# Mutating an antibody Fv against a DUF1491 family protein

The target is a DUF1491 family protein from Alphaproteobacteria: MNQIRSEFWVQALLRRAEVAGAMGGVVRKGDVDAGAVLVRVSRLDGTSNFYVPARDMDGHRIWIQPLGPEPVEDERLNTYCDRRLEDDPDIWVVEIEDRSGRHFLTEPVEA

The starting Fv, numbered sequentially along each chain: VH: QVQLVQSGAEVKKPGASVKVSCKAFGYTFTDNGIHWVRQAPGQGLEWVGWINIRRGTTNYAQKFQGRVTMTRDTSISTAYMELSRLRSDDTAVYYCARSQEFLPRLDIWGQGTMVTVSS VL: DIQMTQSPSSVSASVGDRVTIACRASESNIYDPNWYQQRPGKAPQLLIYAASTLVSGVPSRFSGSGSGTDFTLTINSLQPEDFATYYCQQEYNKHFTFGGGTKLEIK

The predicted pose of the binder on its target:
């Protein structure tokens, strides 16, 4: 289980982005205690990188790009997020704006 | 070690039912979905359906609607598939496989359970 | 639902060859397909997801490409352990669909 509440985790992520000069915000607020967090990184050109939480084969927390490692069109990503929210209204969607695609995540991102 | 371990082979007569179990090890069972995929001898993979473990909700391929029931028992990290009114063309190896939440892929597979339907 | 058509249904090749397997979806989707390898008598194993991303531990001789409705799996310099059946798979509206499979046989 998460060691900290989802709300605090989101605040920490957005703070790291802010310190590095990248604006960010909560697109969709989820369950403050245990909601899974989906992270979009807007490239400010109509495309975004996208990360979802997962576990590796050893059980360690990782991030996976379910739509591939390349930036995806924002409309495709919006459709993905809308479908997931229909299934699980407790999830968070967080957006960071950064032209170079920096995500500021502290766990490994796997291909 | 993350793995899925399935119950043993079954031999059934037409008209009977079969219930196959799939026990999960080494990961948080409720954060994942379990899919069932079958393979008749010499044939390809055929998706049967899946169950969302946390919610207990199911989605079945149309071909199996009305004959398949997928359930789980979170206290023992086990998923089940029951197929009723068996017929000879249900003879197949039945696999369970895991999808992690948000990821539409099957990253861990059970060893398979052979179900033979014959008179 | 999306139909997934694989071609060829079988291919005969030698160790060291380059092989390309095609998968066509009946319509485009927000997800790109995944690829699985099934060795004789074994359960399938995930090789590639999101069209082109290799799963950790999969040899680099495997690659995936494509977009929209047309996708390929390429194996460079075939090894003896690569003789297996390969399946593409797509998810649409919570339903999974597999291609018919491509059996790769030793020549």
């Amino acid at each position: 289980m998460n060691q900290i509440r989802s709300e605090f985790w989101v605040q920490a992520l957005l703070r790291r982005a802010e310190v590095a000069g990248a604006m960010g915000g909560v697109v969709r607020k989820g369950d403050v205690d245990a909601g899974a967090v989906l992270v979009r990184v807007s490239r400010l050109d109509g495309t975004s990188n996208f990360y979802v939480p997962a576990r590796d084969m050893d059980g360690h927390r990782i991030w996976i790009q379910p739509l591939g490692p390349e930036p995806v069109e924002d409309e495709r990503l919006n459709t993905y997020c809308d479908r997931r929210l229909e299934d699980d209204p407790d999830i968070w969607v967080v957006e960071i704006e950064d032209r170079s695609g920096r995500h500021f995540l502290t766990e490994p991102v796997e291909a | 070690q993350v793995q899925l371990v399935q119950s043993g082979a079954e031999v059934k007569k037409p008209g009977a039912s079969v219930k196959v179990s799939c026990k999960a090890f080494g990961y948080t069972f409720t954060d994942n979905g379990i899919h069932w995929v079958r393979q008749a001898p010499g044939q390809g993979l055929e998706w049967v359906g899946w169950i969302n473990i946390r919610r207990g909700t199911t989605n079945y391929a149309q071909k199996f609607q009305g004959r398949v029931t997928m359930t789980r028992d979170t206290s023992i990290s086990t998923a089940y598939m029951e197929l009723s009114r068996l017929r000879s063309d249900d003879t197949a190896v039945y696999y369970c496989a895991r999808s992690q939440e948000f990821l539409p892929r099957l990253d861990i597979w059970g060893q398979g359970t052979m179900v033979t339907v014959s008179s | 639902d999306i139909q997934m058509t694989q071609s060829p249904s079988s291919v005969s090749a030698s160790v060291g060859d380059r092989v390309t397997i095609a998968c066509r979806a009946s319509e485009s989707n927000i997800y790109d397909p995944n690829w699985y390898q099934q060795r004789p008598g074994k359960a399938p194993q995930l090789l590639i997801y999101a069209a082109s991303t290799l799963v950790s531990g999969v040899p680099s001789r495997f690659s995936g490409s494509g977009s929209g409705t047309d996708f390929t799996l390429t194996i460079n310099s075939l090894q003896p352990e690569d003789f297996a059946t390969y399946y593409c798979q797509q998810e649409y509206n919570k339903h999974f669909t597999f291609g018919g499979g491509t059996k790769l046989e030793i020549k």

Every structure and binding effect described here is predicted by computation, not measured.

## Heavy Phe102Trp and Leu103Trp

In CDR-H3, Phe102 nestles among target Ala36, Leu38, Val52, Pro53, Arg84 and Ile91, while Leu103 touches target Val52, Ile64 and Pro66. Enlarging both is predicted to be very damaging, so the starting design remains the running best. No reliable bound structure emerges, perhaps because the tryptophans do not fit.

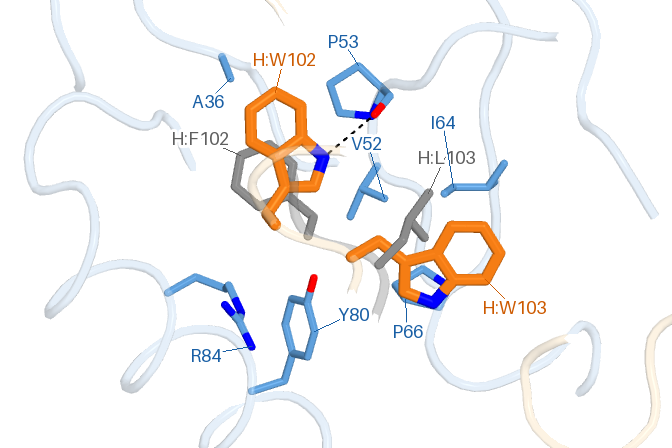
Heavy Phe102Trp and Leu103Trp near target Val52 and Ile64, with old side chains gray, new ones orange and target residues blue. Each close-up shows one of several predicted models, with close polar atoms joined by dashes; a bond that most other predictions lack is treated as absent in the text.

## Heavy Phe102Met and Ile108Phe

Phe102 fills that largely hydrophobic pocket, and Ile108 rests on target Met57. Predicted binding is far weaker. The mutant cannot be placed with confidence, so contacts offer no explanation.

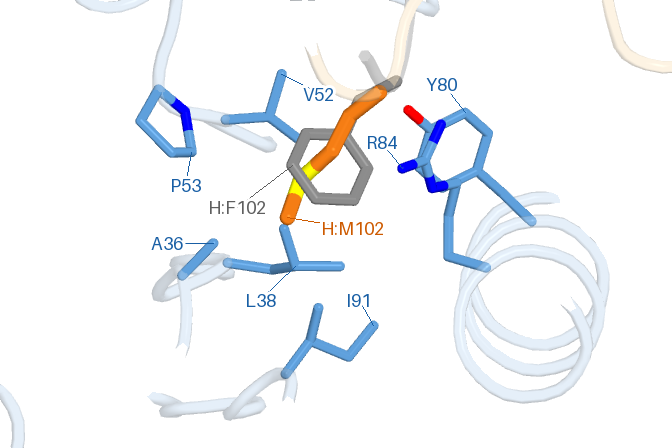
Heavy Phe102Met amid target Leu38, Val52 and Ile91.

## Light Ile30Trp and Lys94Asn

Ile30 in CDR-L1 lies along a target helix, against Arg76, Thr79, Tyr80 and Arg83. Lys94 in CDR-L3 forms a salt bridge with target Asp87. The mutations are predicted to be harmful. Trp30 trades target Thr79 for Leu67, and Asn94 swaps the bridge for a hydrogen bond to target Arg84. Either exchange could be responsible.

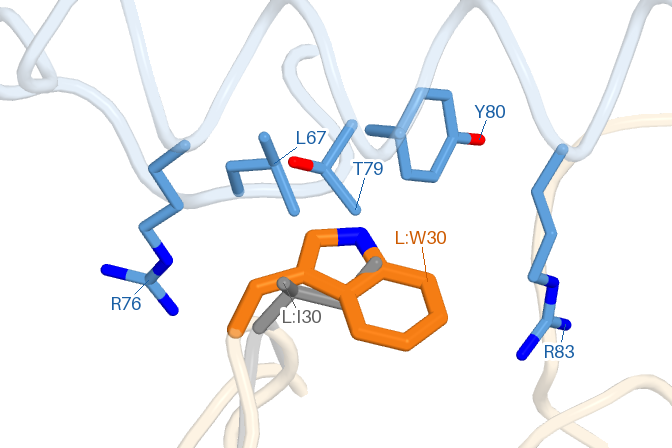
Light Ile30Trp beside target Leu67 and Thr79.

## Light Ile30Thr and Lys94Tyr

The same helix contact and salt bridge are altered, and predicted binding weakens. Tyr94 touches target Arg84 and Asp87 and bonds to the helix backbone, but Thr30 keeps only its backbone hydrogen bond to target Arg76. Lost packing and charge pairing probably outweigh the gains.

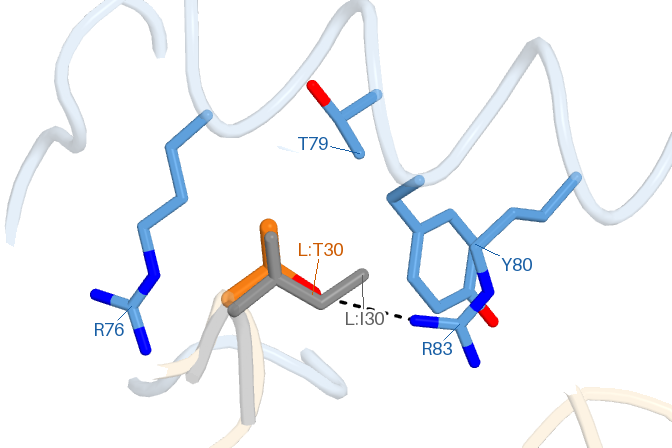
Light Ile30Thr beside target Arg76 and Tyr80.

## Heavy Phe102Tyr and light Ala50Leu

Phe102 occupies the pocket, while Ala50 in CDR-L2 grazes target Pro66, Leu67 and Gly68. This pair is predicted to be damaging. Tyr102 adds a hydrogen bond to target Asp88 and Leu50 packs more closely, but heavy Arg55 and Gln100 lose contacts. Burying a hydroxyl may cost more than its bond repays.

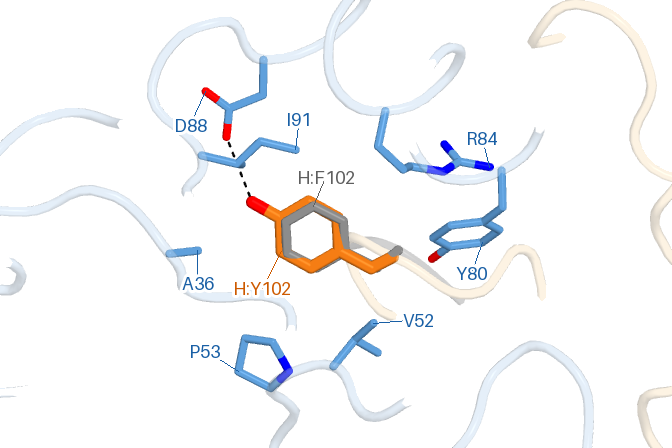
Heavy Phe102Tyr near target Arg84 and Asp88.

## Heavy Phe102Trp and light Tyr31Asp

Alongside the pocket residue, this mutant changes Tyr31, which touches target Leu67 and Tyr80 and hydrogen-bonds to Arg84. Much weaker binding is predicted, with no trustworthy complex. Pocket crowding and the missing tyrosine ring are both plausible causes.

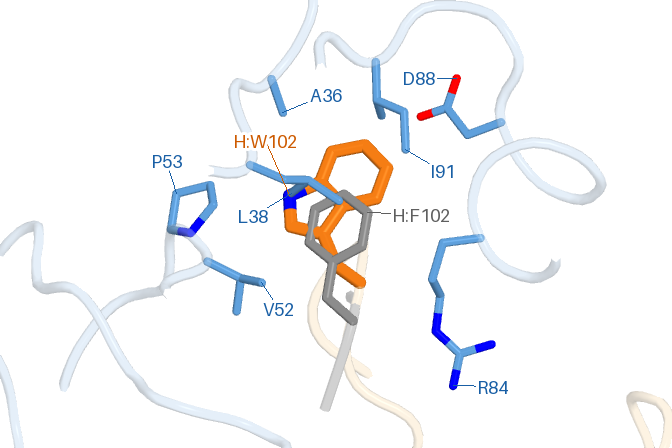
Heavy Phe102Trp amid target Leu38, Val52 and Ile91.

## Heavy Asn32Ser and Arg54Lys, light His95Ile

These residues, in CDR-H1, CDR-H2 and CDR-L3 respectively, make no lasting target contact. Replacing them is predicted to be advantageous, and all three mutations enter the running best. Lys54 only brushes target Asp88 and the others remain uninvolved, leaving the gain unexplained.

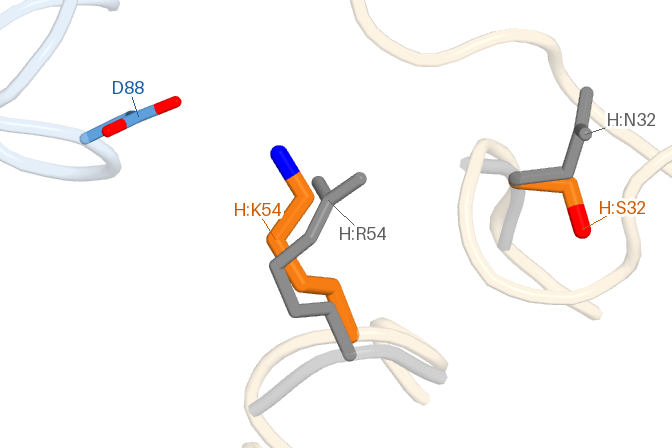
Heavy Arg54Lys and Asn32Ser with target Asp88.

## Heavy Arg55Gln and Phe102Leu

Heavy Arg55 bonds to the backbone of target Asp87 and pairs with Asp88, while Phe102 fills the pocket. Predicted binding is weaker than for the new running best. Gln55 loses the salt bridge and Leu102 no longer reaches target Ala36, suggesting that charge, pocket filling or both matter.

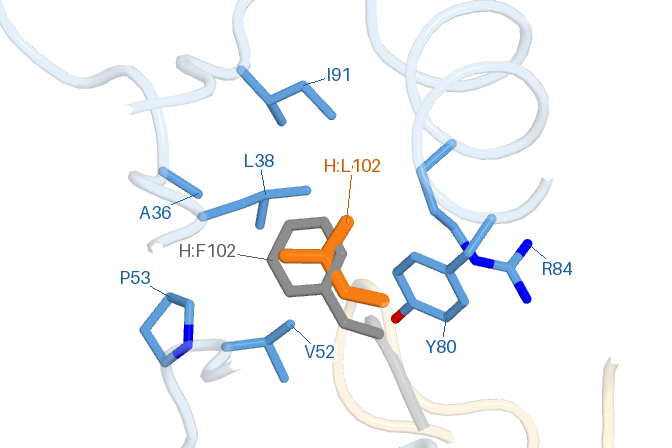
Heavy Phe102Leu near target Ala36 and Leu38.

## Heavy Gln100Glu and Phe102Lys

Near the pocket-bound Phe102, Gln100 touches target Ala54 and bonds to the backbone of target Arg55. Charging both positions is predicted to be very harmful. Glu100 disengages, and Lys102 leaves target Ala36, Leu38 and Ile91, probably because burying a charge there is costly.

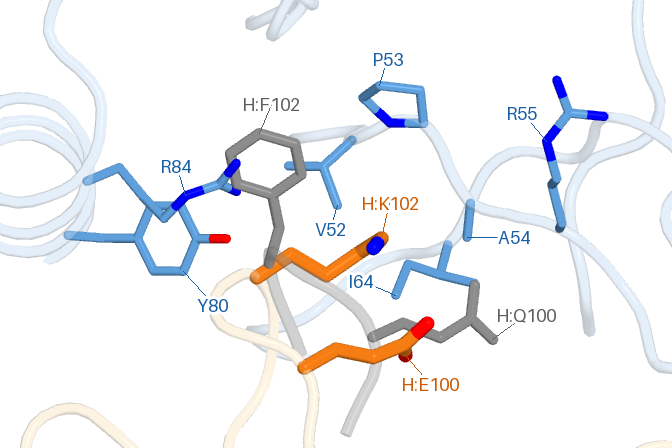
Heavy Phe102Lys and Gln100Glu near target Ala54 and Arg55.

## Heavy Ile108Phe, light Ile30Asn and Tyr31Phe

Ile108 touches target Met57, Ile30 the helix, and Tyr31 target Leu67, Tyr80 and Arg84. Predicted binding falls sharply. Phe108 retains its contact, but Asn30 packs only against target Thr79, and Phe31, lacking a hydroxyl, loses the bond to target Arg84. A loosened CDR-L1 is a likely contributor.

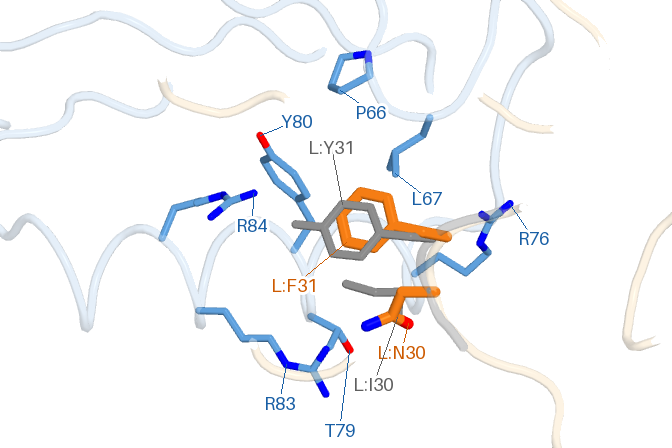
Light Ile30Asn and Tyr31Phe near target Thr79, Tyr80 and Arg84.

## Heavy Arg55Gly, light Tyr31Gly and Tyr92Gln

Heavy Arg55 holds target Asp87 and Asp88, Tyr31 lies against target Leu67 and Tyr80, and Tyr92 has no stable partner. The combination is predicted to be severely damaging. Both glycines give up their predecessors' interactions, and Gln92 merely grazes target Arg83, presumably too little to compensate.

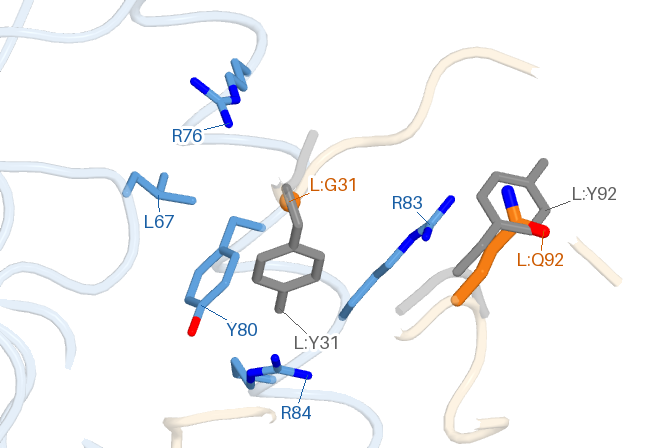
Light Tyr31Gly and Tyr92Gln near target Leu67, Tyr80 and Arg83.

## Light Ile30Thr, Asp32Glu and Leu54Val

Ile30 covers the helix, Asp32 pairs with target Arg76, and Leu54 skims target Ala111. Weaker binding is predicted. Thr30 again sheds its packing, Val54 makes no lasting contact, and Glu32 loses the salt bridge despite keeping its charge, hinting that length matters.

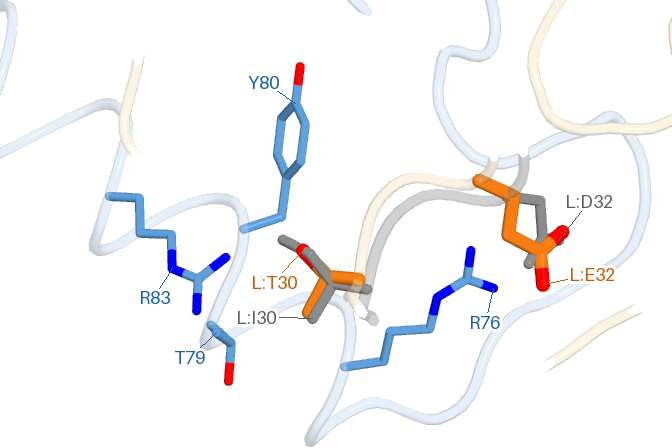
Light Ile30Thr and Asp32Glu beside target Arg76 and Thr79.

## Heavy Arg105Phe and light Ile30Glu

In the running best, Arg105 in CDR-H3 pairs with target Glu110, and Ile30 lies on the helix. The mutations are predicted to be helpful, and both are kept. Phe105 only brushes target Ile64. Glu30 preserves most of the helix packing and forms a salt bridge with target Arg83, which light Asn29 and Tyr92 now also contact. Light Glu91 pairs with target Arg84. An acid plausibly suits this arginine-rich helix, though either mutation could supply the gain.

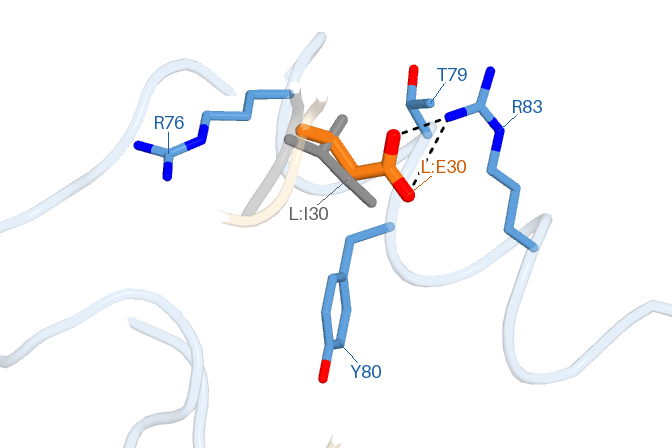
Light Ile30Glu beside target Tyr80 and Arg83.

## Light Glu30Ile and Ile95His

Glu30 pairs with target Arg83, while Ile95 has no stable target contact. Reverting both is predicted to be harmless but no real help, so the running best stands. Ile30 trades the bridge for packing against target Arg76. The earlier gains may therefore owe more to the heavy-chain mutations, unless these reversions offset each other.

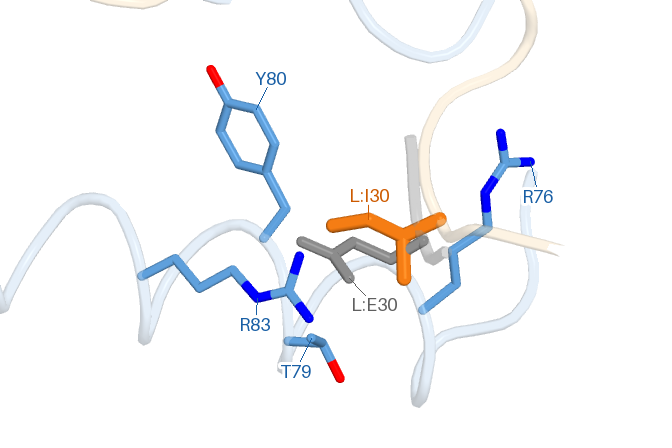
Light Glu30Ile beside target Arg76 and Arg83.

## Heavy Leu103Phe and light Asn93Gly

Leu103 sits among target Val52, Ile64 and Pro66, and Asn93 grazes target Arg83. Predicted binding becomes far weaker. Phe103 keeps target Ile64 but exchanges Val52 and Pro66 for Ala54, while Gly93 loses touch. The ring may fit poorly, or glycine may loosen CDR-L3.

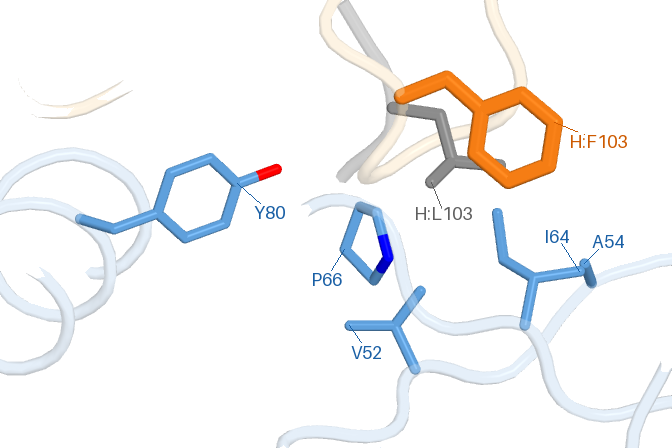
Heavy Leu103Phe amid target Val52, Ala54, Ile64 and Pro66.

## Heavy Phe102Arg and light Asn93Gln

Phe102 holds the pocket, with Asn93 at the fringe of the interface. These mutations are predicted to be highly damaging. Gln93 still only skims target Arg83, while Arg102 pairs with target Asp88 but abandons Ala36, Val52 and Pro53. A salt bridge apparently cannot replace that hydrophobic fit.

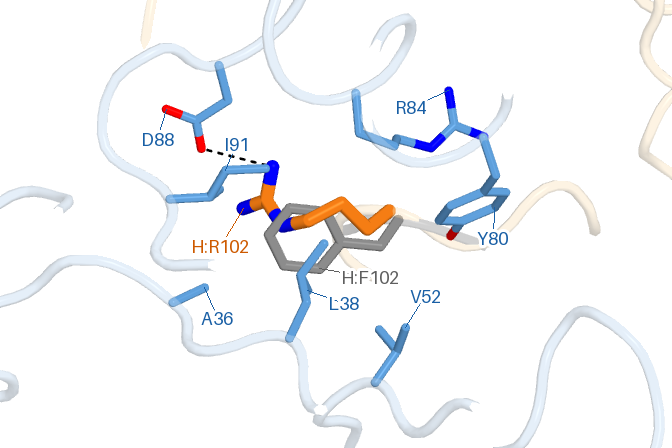
Heavy Phe102Arg near target Val52, Arg84 and Asp88.

## Light Asn29Thr and Phe96Tyr

Asn29 in CDR-L1 hydrogen-bonds to target Arg83, and Phe96 in CDR-L3 makes no persistent target contact. Predicted binding is stronger, and this mutant becomes the running best. Thr29 only brushes target Arg76 and Tyr96 remains unengaged, but light Tyr92 gains a hydrogen bond to target Arg83. The benefit may be indirect, through loop positioning.

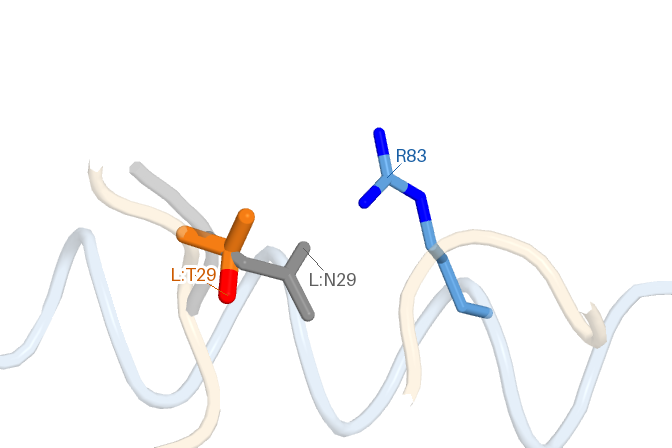
Light Asn29Thr with target Arg83.

## What this target wants from a binder

The best design overall carries heavy Asn32Ser, Arg54Lys and Arg105Phe with light Asn29Thr, Ile30Glu, His95Ile and Phe96Tyr. Its modelled interface is confident, and its predicted binding is far stronger than at the start.

Its sequence: VH: QVQLVQSGAEVKKPGASVKVSCKAFGYTFTDSGIHWVRQAPGQGLEWVGWINIKRGTTNYAQKFQGRVTMTRDTSISTAYMELSRLRSDDTAVYYCARSQEFLPFLDIWGQGTMVTVSS VL: DIQMTQSPSSVSASVGDRVTIACRASESTEYDPNWYQQRPGKAPQLLIYAASTLVSGVPSRFSGSGSGTDFTLTINSLQPEDFATYYCQQEYNKIYTFGGGTKLEIK

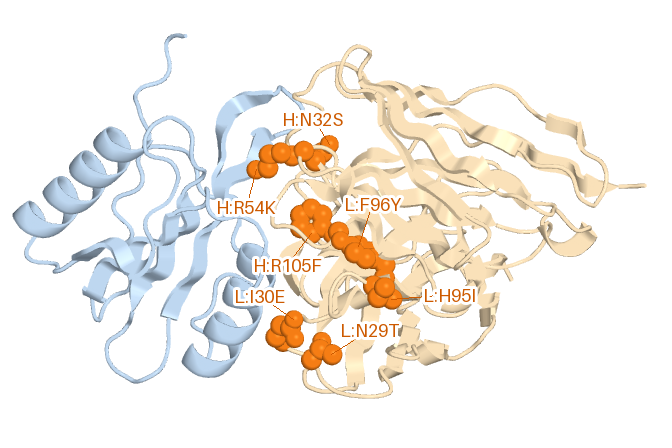
The final complex, with the target pale blue, the binder pale orange and the changed side chains as orange spheres.

The predictions favor a closely fitted hydrophobic CDR-H3, with phenylalanine at heavy 102 in the pocket and leucine at heavy 103 beside it, supported by Gln100 and Ile108. Every mutant altering these fares worse, although none isolates a single mutation.

Along the target helix, they favor tyrosine at light 31 and a light 30 side chain that spans target Thr79, Tyr80 and Arg83, as isoleucine and glutamate do. Complementary charges surround this core: light Asp32, Glu30 and Glu91 meet target Arg76, Arg83 and Arg84 respectively, while heavy Lys54 pairs with target Asp88 and heavy Arg55 bonds to the backbone of target Asp87.

The predictions argue against resizing or charging the pocket residue and against stripping CDR-L1 of its packing. They favor preserving the core and varying its edges, including positions that scarcely contact the target.